A minibinder against a Flavobacteriaceae D-alanyl-D-alanine dipeptidase

A tyrosine stood out at this site on the Flavobacteriaceae D-alanyl-D-alanine dipeptidase, lending both its ring and its backbone to a 73-residue minibinder. Every structure and binding outcome here came from computation, and none was measured.

The target sequence: MNFKYLYLVLLSSVVSFAQLPEGFVYVKEVIPDLHVELRYNTNYNFVGQPVDGYNSNRLILTKQAAEALRLVQEELEDENLCLKVYDGYRPQQGVNHFMRWARDLNDTVNKTIFYPKIKKRTLFKAGYIATKSGIVEVVL

The starting binder: MTKVYFNGIPEESKELAETAGRILEKHFPNVTIIVTPMPNGDVNPVFVNVIFEDDDGRLIIPMVILPTGYKKQ

The predicted pose of the binder on its target:
């Protein structure tokens, strides 16, 4: 038996990791105790299934937005208030998925949970869904 | 300049909505802030979108603001 091959195996793997674009951060690095509920990598959301491109529950914001949010949380706590964040940077695949969902007016699988008193066609206009399309048009 | 809009806020949530809007406006320059009721009708929290728009796109931060220690039923 020859053990020189054992040492060679340990060096043969290369794993590529995507890095954040310049100016973006994982918010947990800025606000470790922020309450976050990224529902889009799960079935528990207004679409009713995992949204394309949401591969983890890690919240991403610009550095400026994360620092502003940190200061907001501190001041809210002084007022006996707190916050929970549902989303931030949205991958393009996710934007595309939300737009397909919005166009399918018959797809209302989770209406009774997430928007029981609101017609789907008015969700984005009224700003109840935390997306750009509720108030601001998304460039397709 | 930051703009704050309150849309459909019931009287029971008015003080909370105004406090949330004031604190958000103070720390987020040049954004649009939309404060709305919870979609499920709960008046103890308020729902908020903070909307950044710059030359290259938009970022939206959806959040809920509520009393510390409040437990949903």
């Amino acid at each position: 038996m020859n053990f020189k091959y054992l040492y060679l195996v340990l060096l043969s793997s290369v794993v590529s990791f995507a890095q954040l674009p310049e100016g973006f951060v994982y918010v947990k690095e800025v606000i470790p105790d922020l309450h976050v509920e990224l529902r889009y990598n799960t079935n528990y959301n207004f679409v009713g299934q995992p949204v394309d491109g949401y591969n983890s529950n890690r919240l991403i914001l610009t550095k400026q937005a994360a620092e502003a949010l940190r200061l907001v949380q501190e001041e809210l706590e002084d007022e006996n208030l707190c916050l929970k964040v549902y989303d931030g940077y949205r991958p393009q695949q996710g934007v595309n998925h939300f737009m397909r969902w919005a166009r399918d007016l018959n797809d209302t699988v989770n209406k009774t949970i997430f928007y029981p008193k609101i017609k789907k066609r008015t969700l984005f206009k009224a700003g109840y869904i935390a997306t750009k399309s509720g108030i601001v048009e998304v460039v397709l | 300049m930051t703009k704050v809009y309150f849309n459909g806020i019931p009287e029971e949530s008015k003080e909370l909505a105004e406090t949330a809007g004031r604190i958000l406006e103070k720390h987020f320059p040049n954004v649009t802030i939309i404060v709305t009721p919870m979609p499920n009708g709960d008046v103890n929290p308020v729902f908020v979108n903070v909307i950044f728009e710059d030359d290259d796109g938009r970022l939206i931060i959806p959040m809920v603001i509520l009393p510390t220690g409040y437990k949903k039923q």

That tyrosine, target Y86, lay on a strand that paired with the binder's fourth strand. Alongside, the binder's first helix rested on the target helix carrying V72, E75 and L76. Each candidate added mutations to the working design, the best binder so far, and was compared with it.

1. Following P37->S, the complex showed unchanged predicted binding. This loop proline had only grazed target Y128, and the small, polar serine found no lasting partner. There was apparently little to lose, and proline stayed.

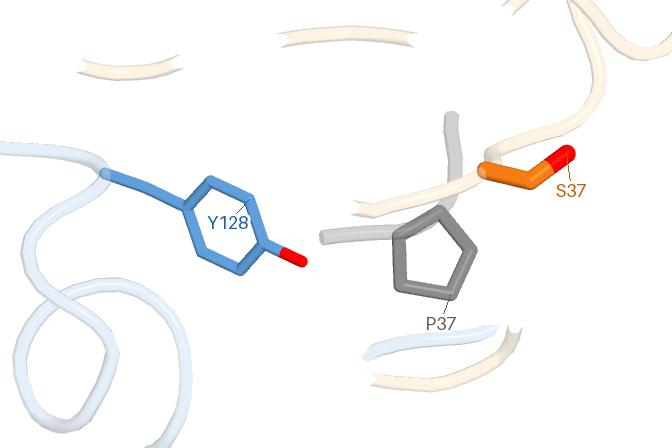
P37->S beside target Y128, with the old side chain gray, the new one orange and target residues blue. The close-ups each come from a single predicted structure, whose polar contacts are dashed; only those that persist from model to model count as bonds in the text.

2. When F28->L was introduced, the modelled complex was about as tight as before. The loop phenylalanine had covered target A65, A68, L69 and V72, whereas leucine reached only A68 and V72. A smaller hydrophobic group seemed sufficient for this nonpolar patch, but the working design kept F28.

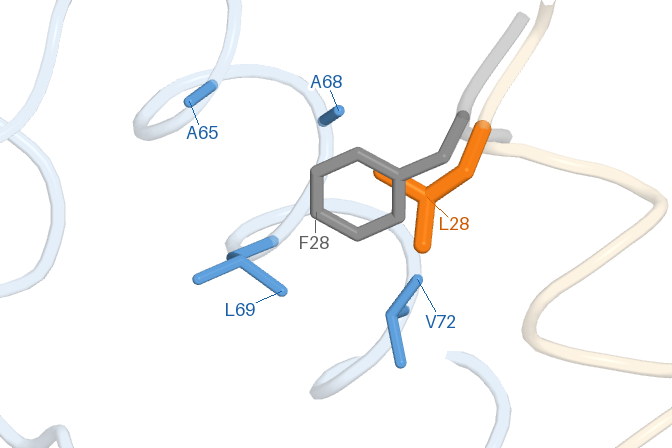
F28->L with target A65, A68, L69 and V72.

3. The effect of R22->K with L66->E on predicted binding was neutral. In the first helix, lysine lost the arginine's salt bridge to target E79. On the fourth strand, glutamate gave up leucine's packing against target C82 but preserved the backbone hydrogen bond, which may have mattered more. Neither mutation was retained.

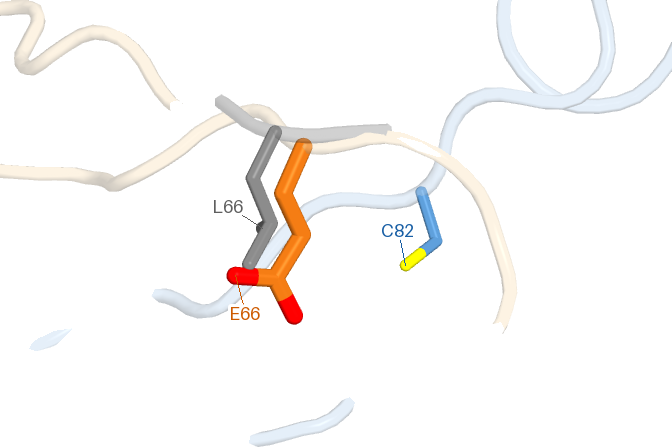
L66->E with target C82.

4. The outcome of T36->M with R58->H was a predicted gain in binding. On the second strand, threonine had lacked a steady partner, while the longer, nonpolar methionine lay against target A126, G127 and Y128. The loop arginine had merely brushed target K132, and histidine made a backbone hydrogen bond with target G134. Binder P37 and F47 also engaged target Y128. Better coverage of that loop was a plausible cause, although neither mutation was tested alone. Both entered the working design.

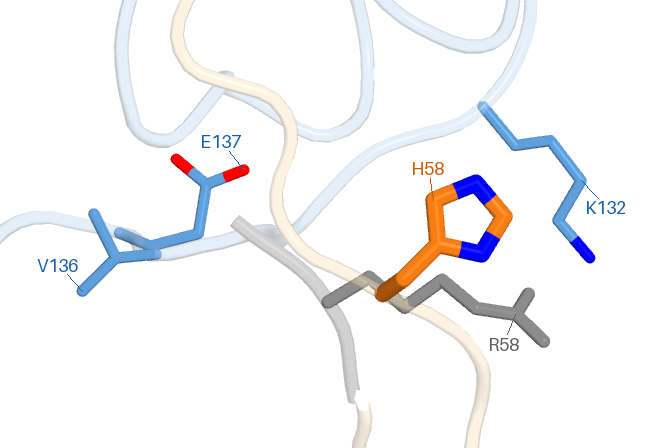
R58->H with target K132, V136 and E137.

5. The P62->E variant showed improved predicted binding. On the fourth strand, proline had packed against target Y86 and D87 and made a backbone hydrogen bond with Y86. Glutamate preserved these contacts, extended the backbone pairing to D87, hydrogen-bonded to target Y40 and formed a salt bridge with target R90. Proline lacks an amide hydrogen, so replacing it probably helped the strands pair, and the new polar contacts seemed to outweigh the nearby negative charge of D87. Elsewhere, binder N7 and N49 gained hydrogen bonds to the backbone of target A126 and Y128, respectively, while binder H58 lost its bond to target G134. E62 joined the working design.

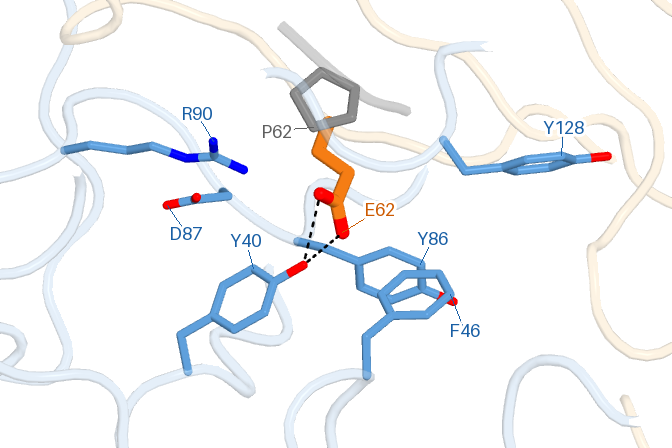
P62->E with target Y40, F46, Y86, D87, R90 and Y128.

6. Following R22->K, now on its own, predicted binding was unchanged. By this point the arginine only skimmed target E75 and E79, and lysine held no steady contact. The position seemed peripheral, and R22 remained.

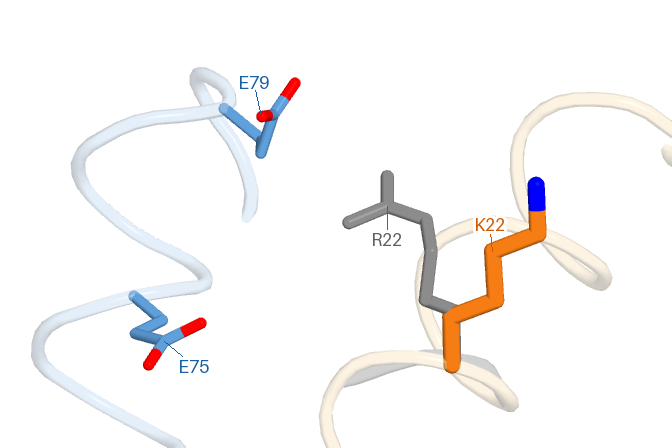
R22->K with target E75 and E79.

7. When H27->F and L66->V were introduced, the modelled complex was no tighter or weaker. The helix histidine had packed on target L71 and V72 and hydrogen-bonded to target E75. Phenylalanine touched the same residues without that bond. Valine, like glutamate earlier, kept only the backbone bond to target C82. The pair was set aside.

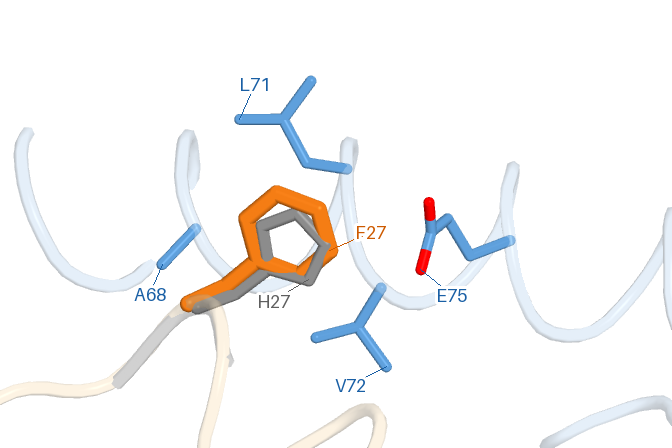
H27->F with target A68, L71, V72 and E75.

8. The effect of H27->L with N40->W was neutral in the prediction. Leucine also replaced histidine's hydrogen bond with simple packing. The loop asparagine had hovered near target I113, F114 and P116, while tryptophan settled against target Y86 and F114. The added aromatic contact brought no net benefit in this pairing, and neither mutation was kept.

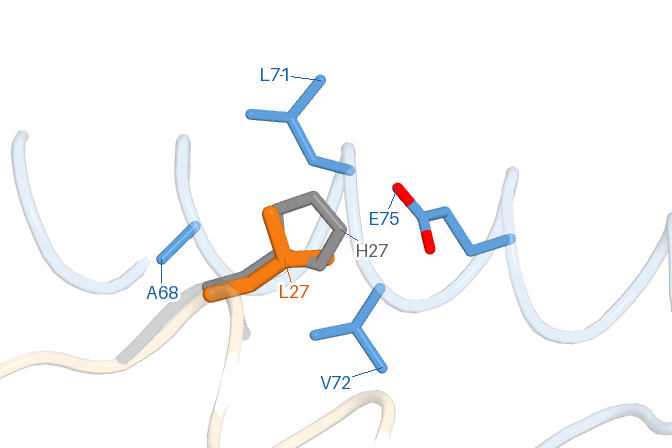
H27->L with target A68, L71, V72 and E75.

9. The outcome of L16->P with H27->M was no real change in predicted binding. Proline largely withdrew from target L81, where leucine had packed, and was tolerated despite its tendency to disturb helices. Methionine covered target L71, V72 and E75, again suggesting that histidine's hydrogen bond was dispensable. The working design stood.

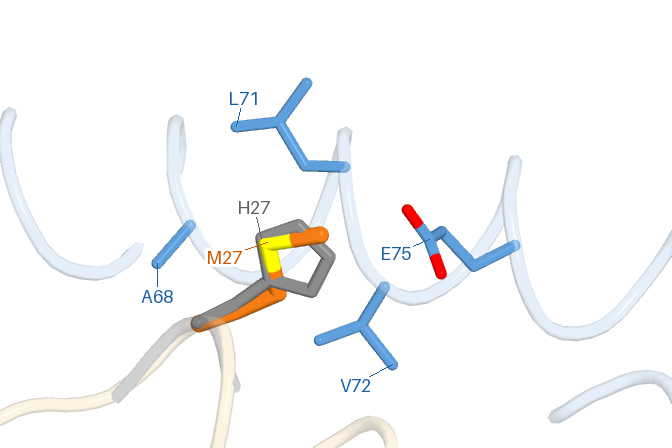
H27->M with target A68, L71, V72 and E75.

10. The variant carrying E62->R and I65->T showed reduced predicted binding. Arginine preserved the strand pairing and the hydrogen bond to target Y40, but traded the salt bridge with target R90 for one with target E137 and stopped packing on target Y86. Farther along the strand, the smaller, polar threonine lost isoleucine's hydrophobic contact with target L76 and L81. Either mutation could have been responsible, and both were dropped.

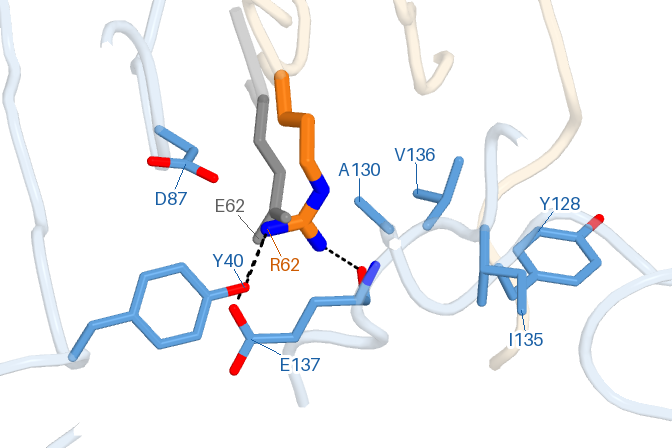
E62->R with target Y40, D87, Y128 and E137.

11. Following F28->V, the complex showed essentially the same predicted binding. Valine scarcely reached target A68 and V72, so even full coverage of this patch appeared unnecessary. Phenylalanine stayed in place.

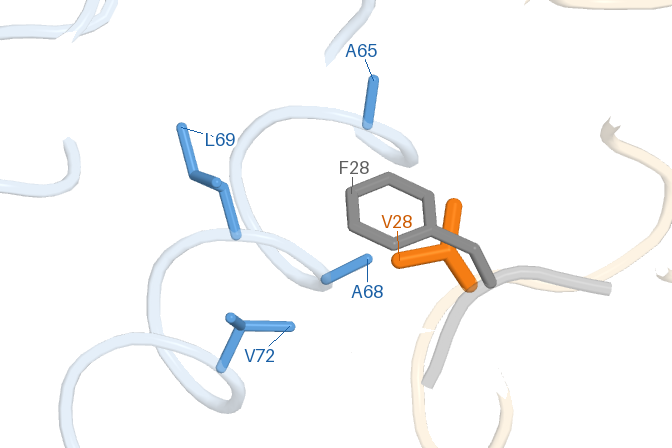
F28->V with target A65, A68, L69 and V72.

12. When I61->M was introduced, the modelled complex was no different in strength. On the fourth strand, isoleucine had rested against target L61 and V85, while methionine touched target L61 and L69. This looked like an even exchange of hydrophobic contacts, and it was not adopted.

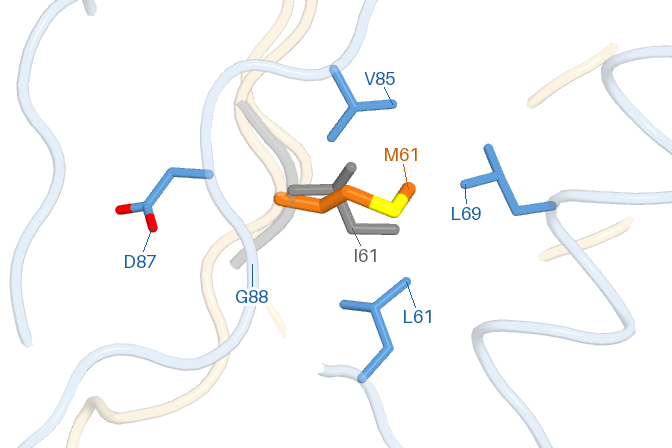
I61->M with target L61, L69, V85, D87 and G88.

13. The effect of D56->E on computed binding was neutral. Both acidic side chains in this loop made only glancing contact with target V95 and K132. The extra length produced no salt bridge to the lysine, and aspartate remained.

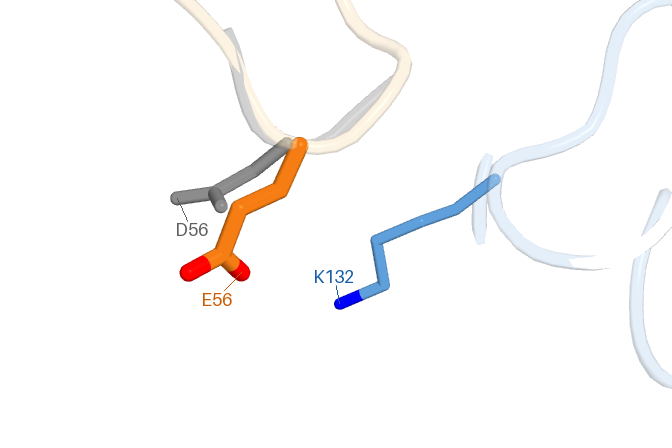
D56->E with target K132.

14. The outcome of I23->H with H58->M was little change in predicted binding. The helix isoleucine had packed on target V72, E75 and L76; histidine left V72 but hydrogen-bonded to target E75 and E79. Binder H58 had by now settled against target Y89, Q92 and V95. Methionine lost its hydrogen bonds to Y89 and Q92, while packing on both and keeping the backbone pairing with target R90. Gains and losses may have cancelled, and neither mutation went forward.

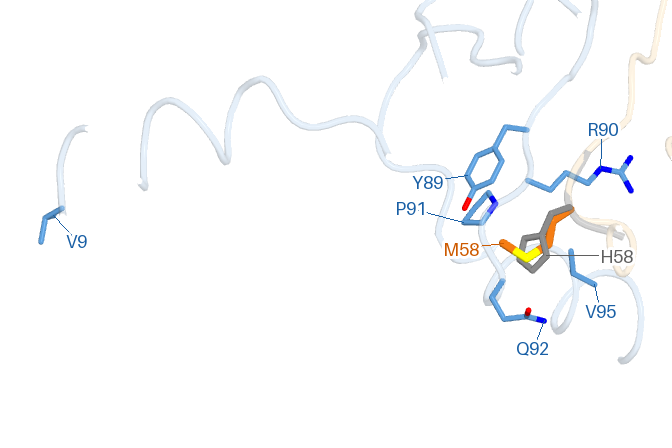
H58->M with target Y89, R90, P91, Q92 and V95.

15. The variant with F28->R and E62->R showed greatly reduced predicted binding. Binder R28 brought a charge to the nonpolar patch and touched only target A68. Binder R62 kept the strand pairing, but lost the bond to target Y40 and placed a positive charge near target R90, where glutamate had formed a salt bridge. The hydrogen bonds from binder N7 and N49 also disappeared. Both arginines looked poorly matched, though their shares of the loss could not be separated. Both were discarded.

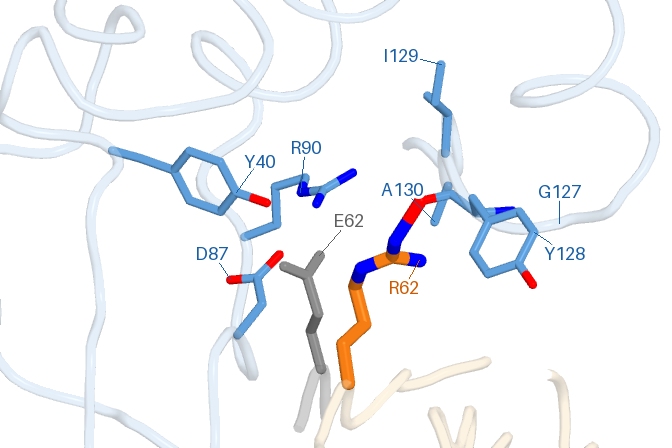
E62->R with target Y40, D87, R90 and Y128.

16. Following L24->K and G57->P, the complex showed severely impaired predicted binding. In the first helix, lysine touched target V72 as leucine had. The loop proline packed on target K132, which glycine had only brushed. These contacts did not explain the loss. A charge in a hydrophobic position, or a rigid residue in a loop that needed glycine, might have strained the binder. Neither was kept.

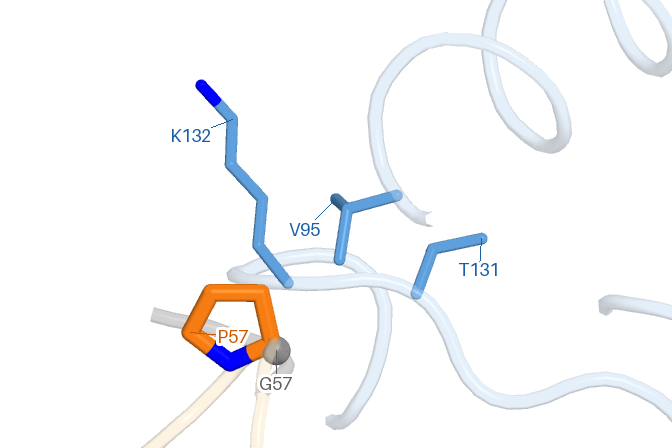
G57->P with target V95, T131 and K132.

17. When T19->I and I23->R were introduced, the modelled complex was about equally tight. In the first helix, isoleucine packed on target E79 and L81 just as threonine had. Arginine gave up target V72 but formed salt bridges with target E75 and E79, apparently an even trade. The working design was left unchanged.

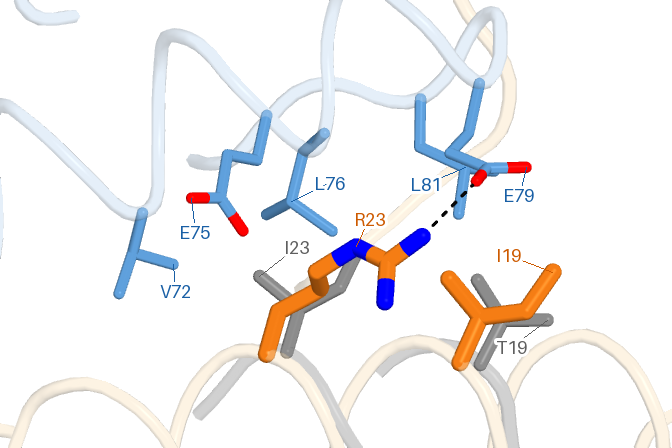
I23->R and T19->I with target V72, E75, L76, E79 and L81.

The best design overall carried T36->M, R58->H and P62->E. Its predicted binding was far better than that of the starting binder, and its interface was modelled with confidence.

The final sequence: MTKVYFNGIPEESKELAETAGRILEKHFPNVTIIVMPMPNGDVNPVFVNVIFEDDDGHLIIEMVILPTGYKKQ

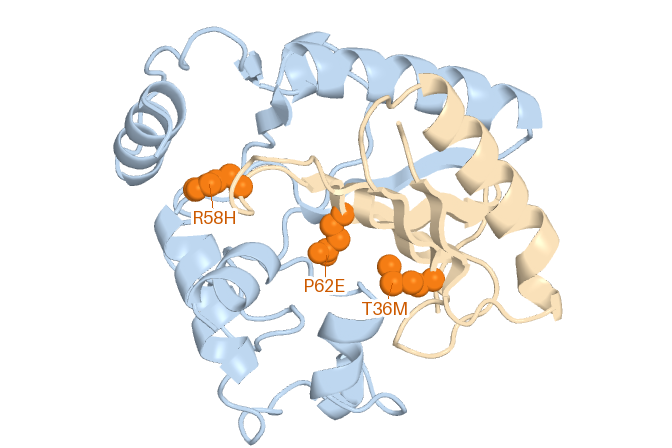
The final complex, with the target pale blue, the binder pale orange and side chains that differ from the start shown as orange spheres.

What did this target want? The predictions favored a binder strand paired with target C82, K84, Y86 and D87, with glutamate at binder position 62 reaching target Y40 and R90. That was the only gain traced to a single mutation. They also favored, as a pair, methionine at binder 36 against target G127 and Y128 and histidine at binder 58, which finished beside target Y89 and Q92.

Hydrophobic side chains at binder 24, 28, 61 and 65 suited the nonpolar surface around target L61, V72, L76 and L81, with room to vary at 28 and 61. Binder 23 accepted either hydrophobic packing or polar partners for target E75 and E79, and binder 27 and 66 tolerated several side chains. The predictions argued against arginine at binder 62 combined with threonine at 65 or arginine at 28, and against lysine at 24 combined with proline at 57.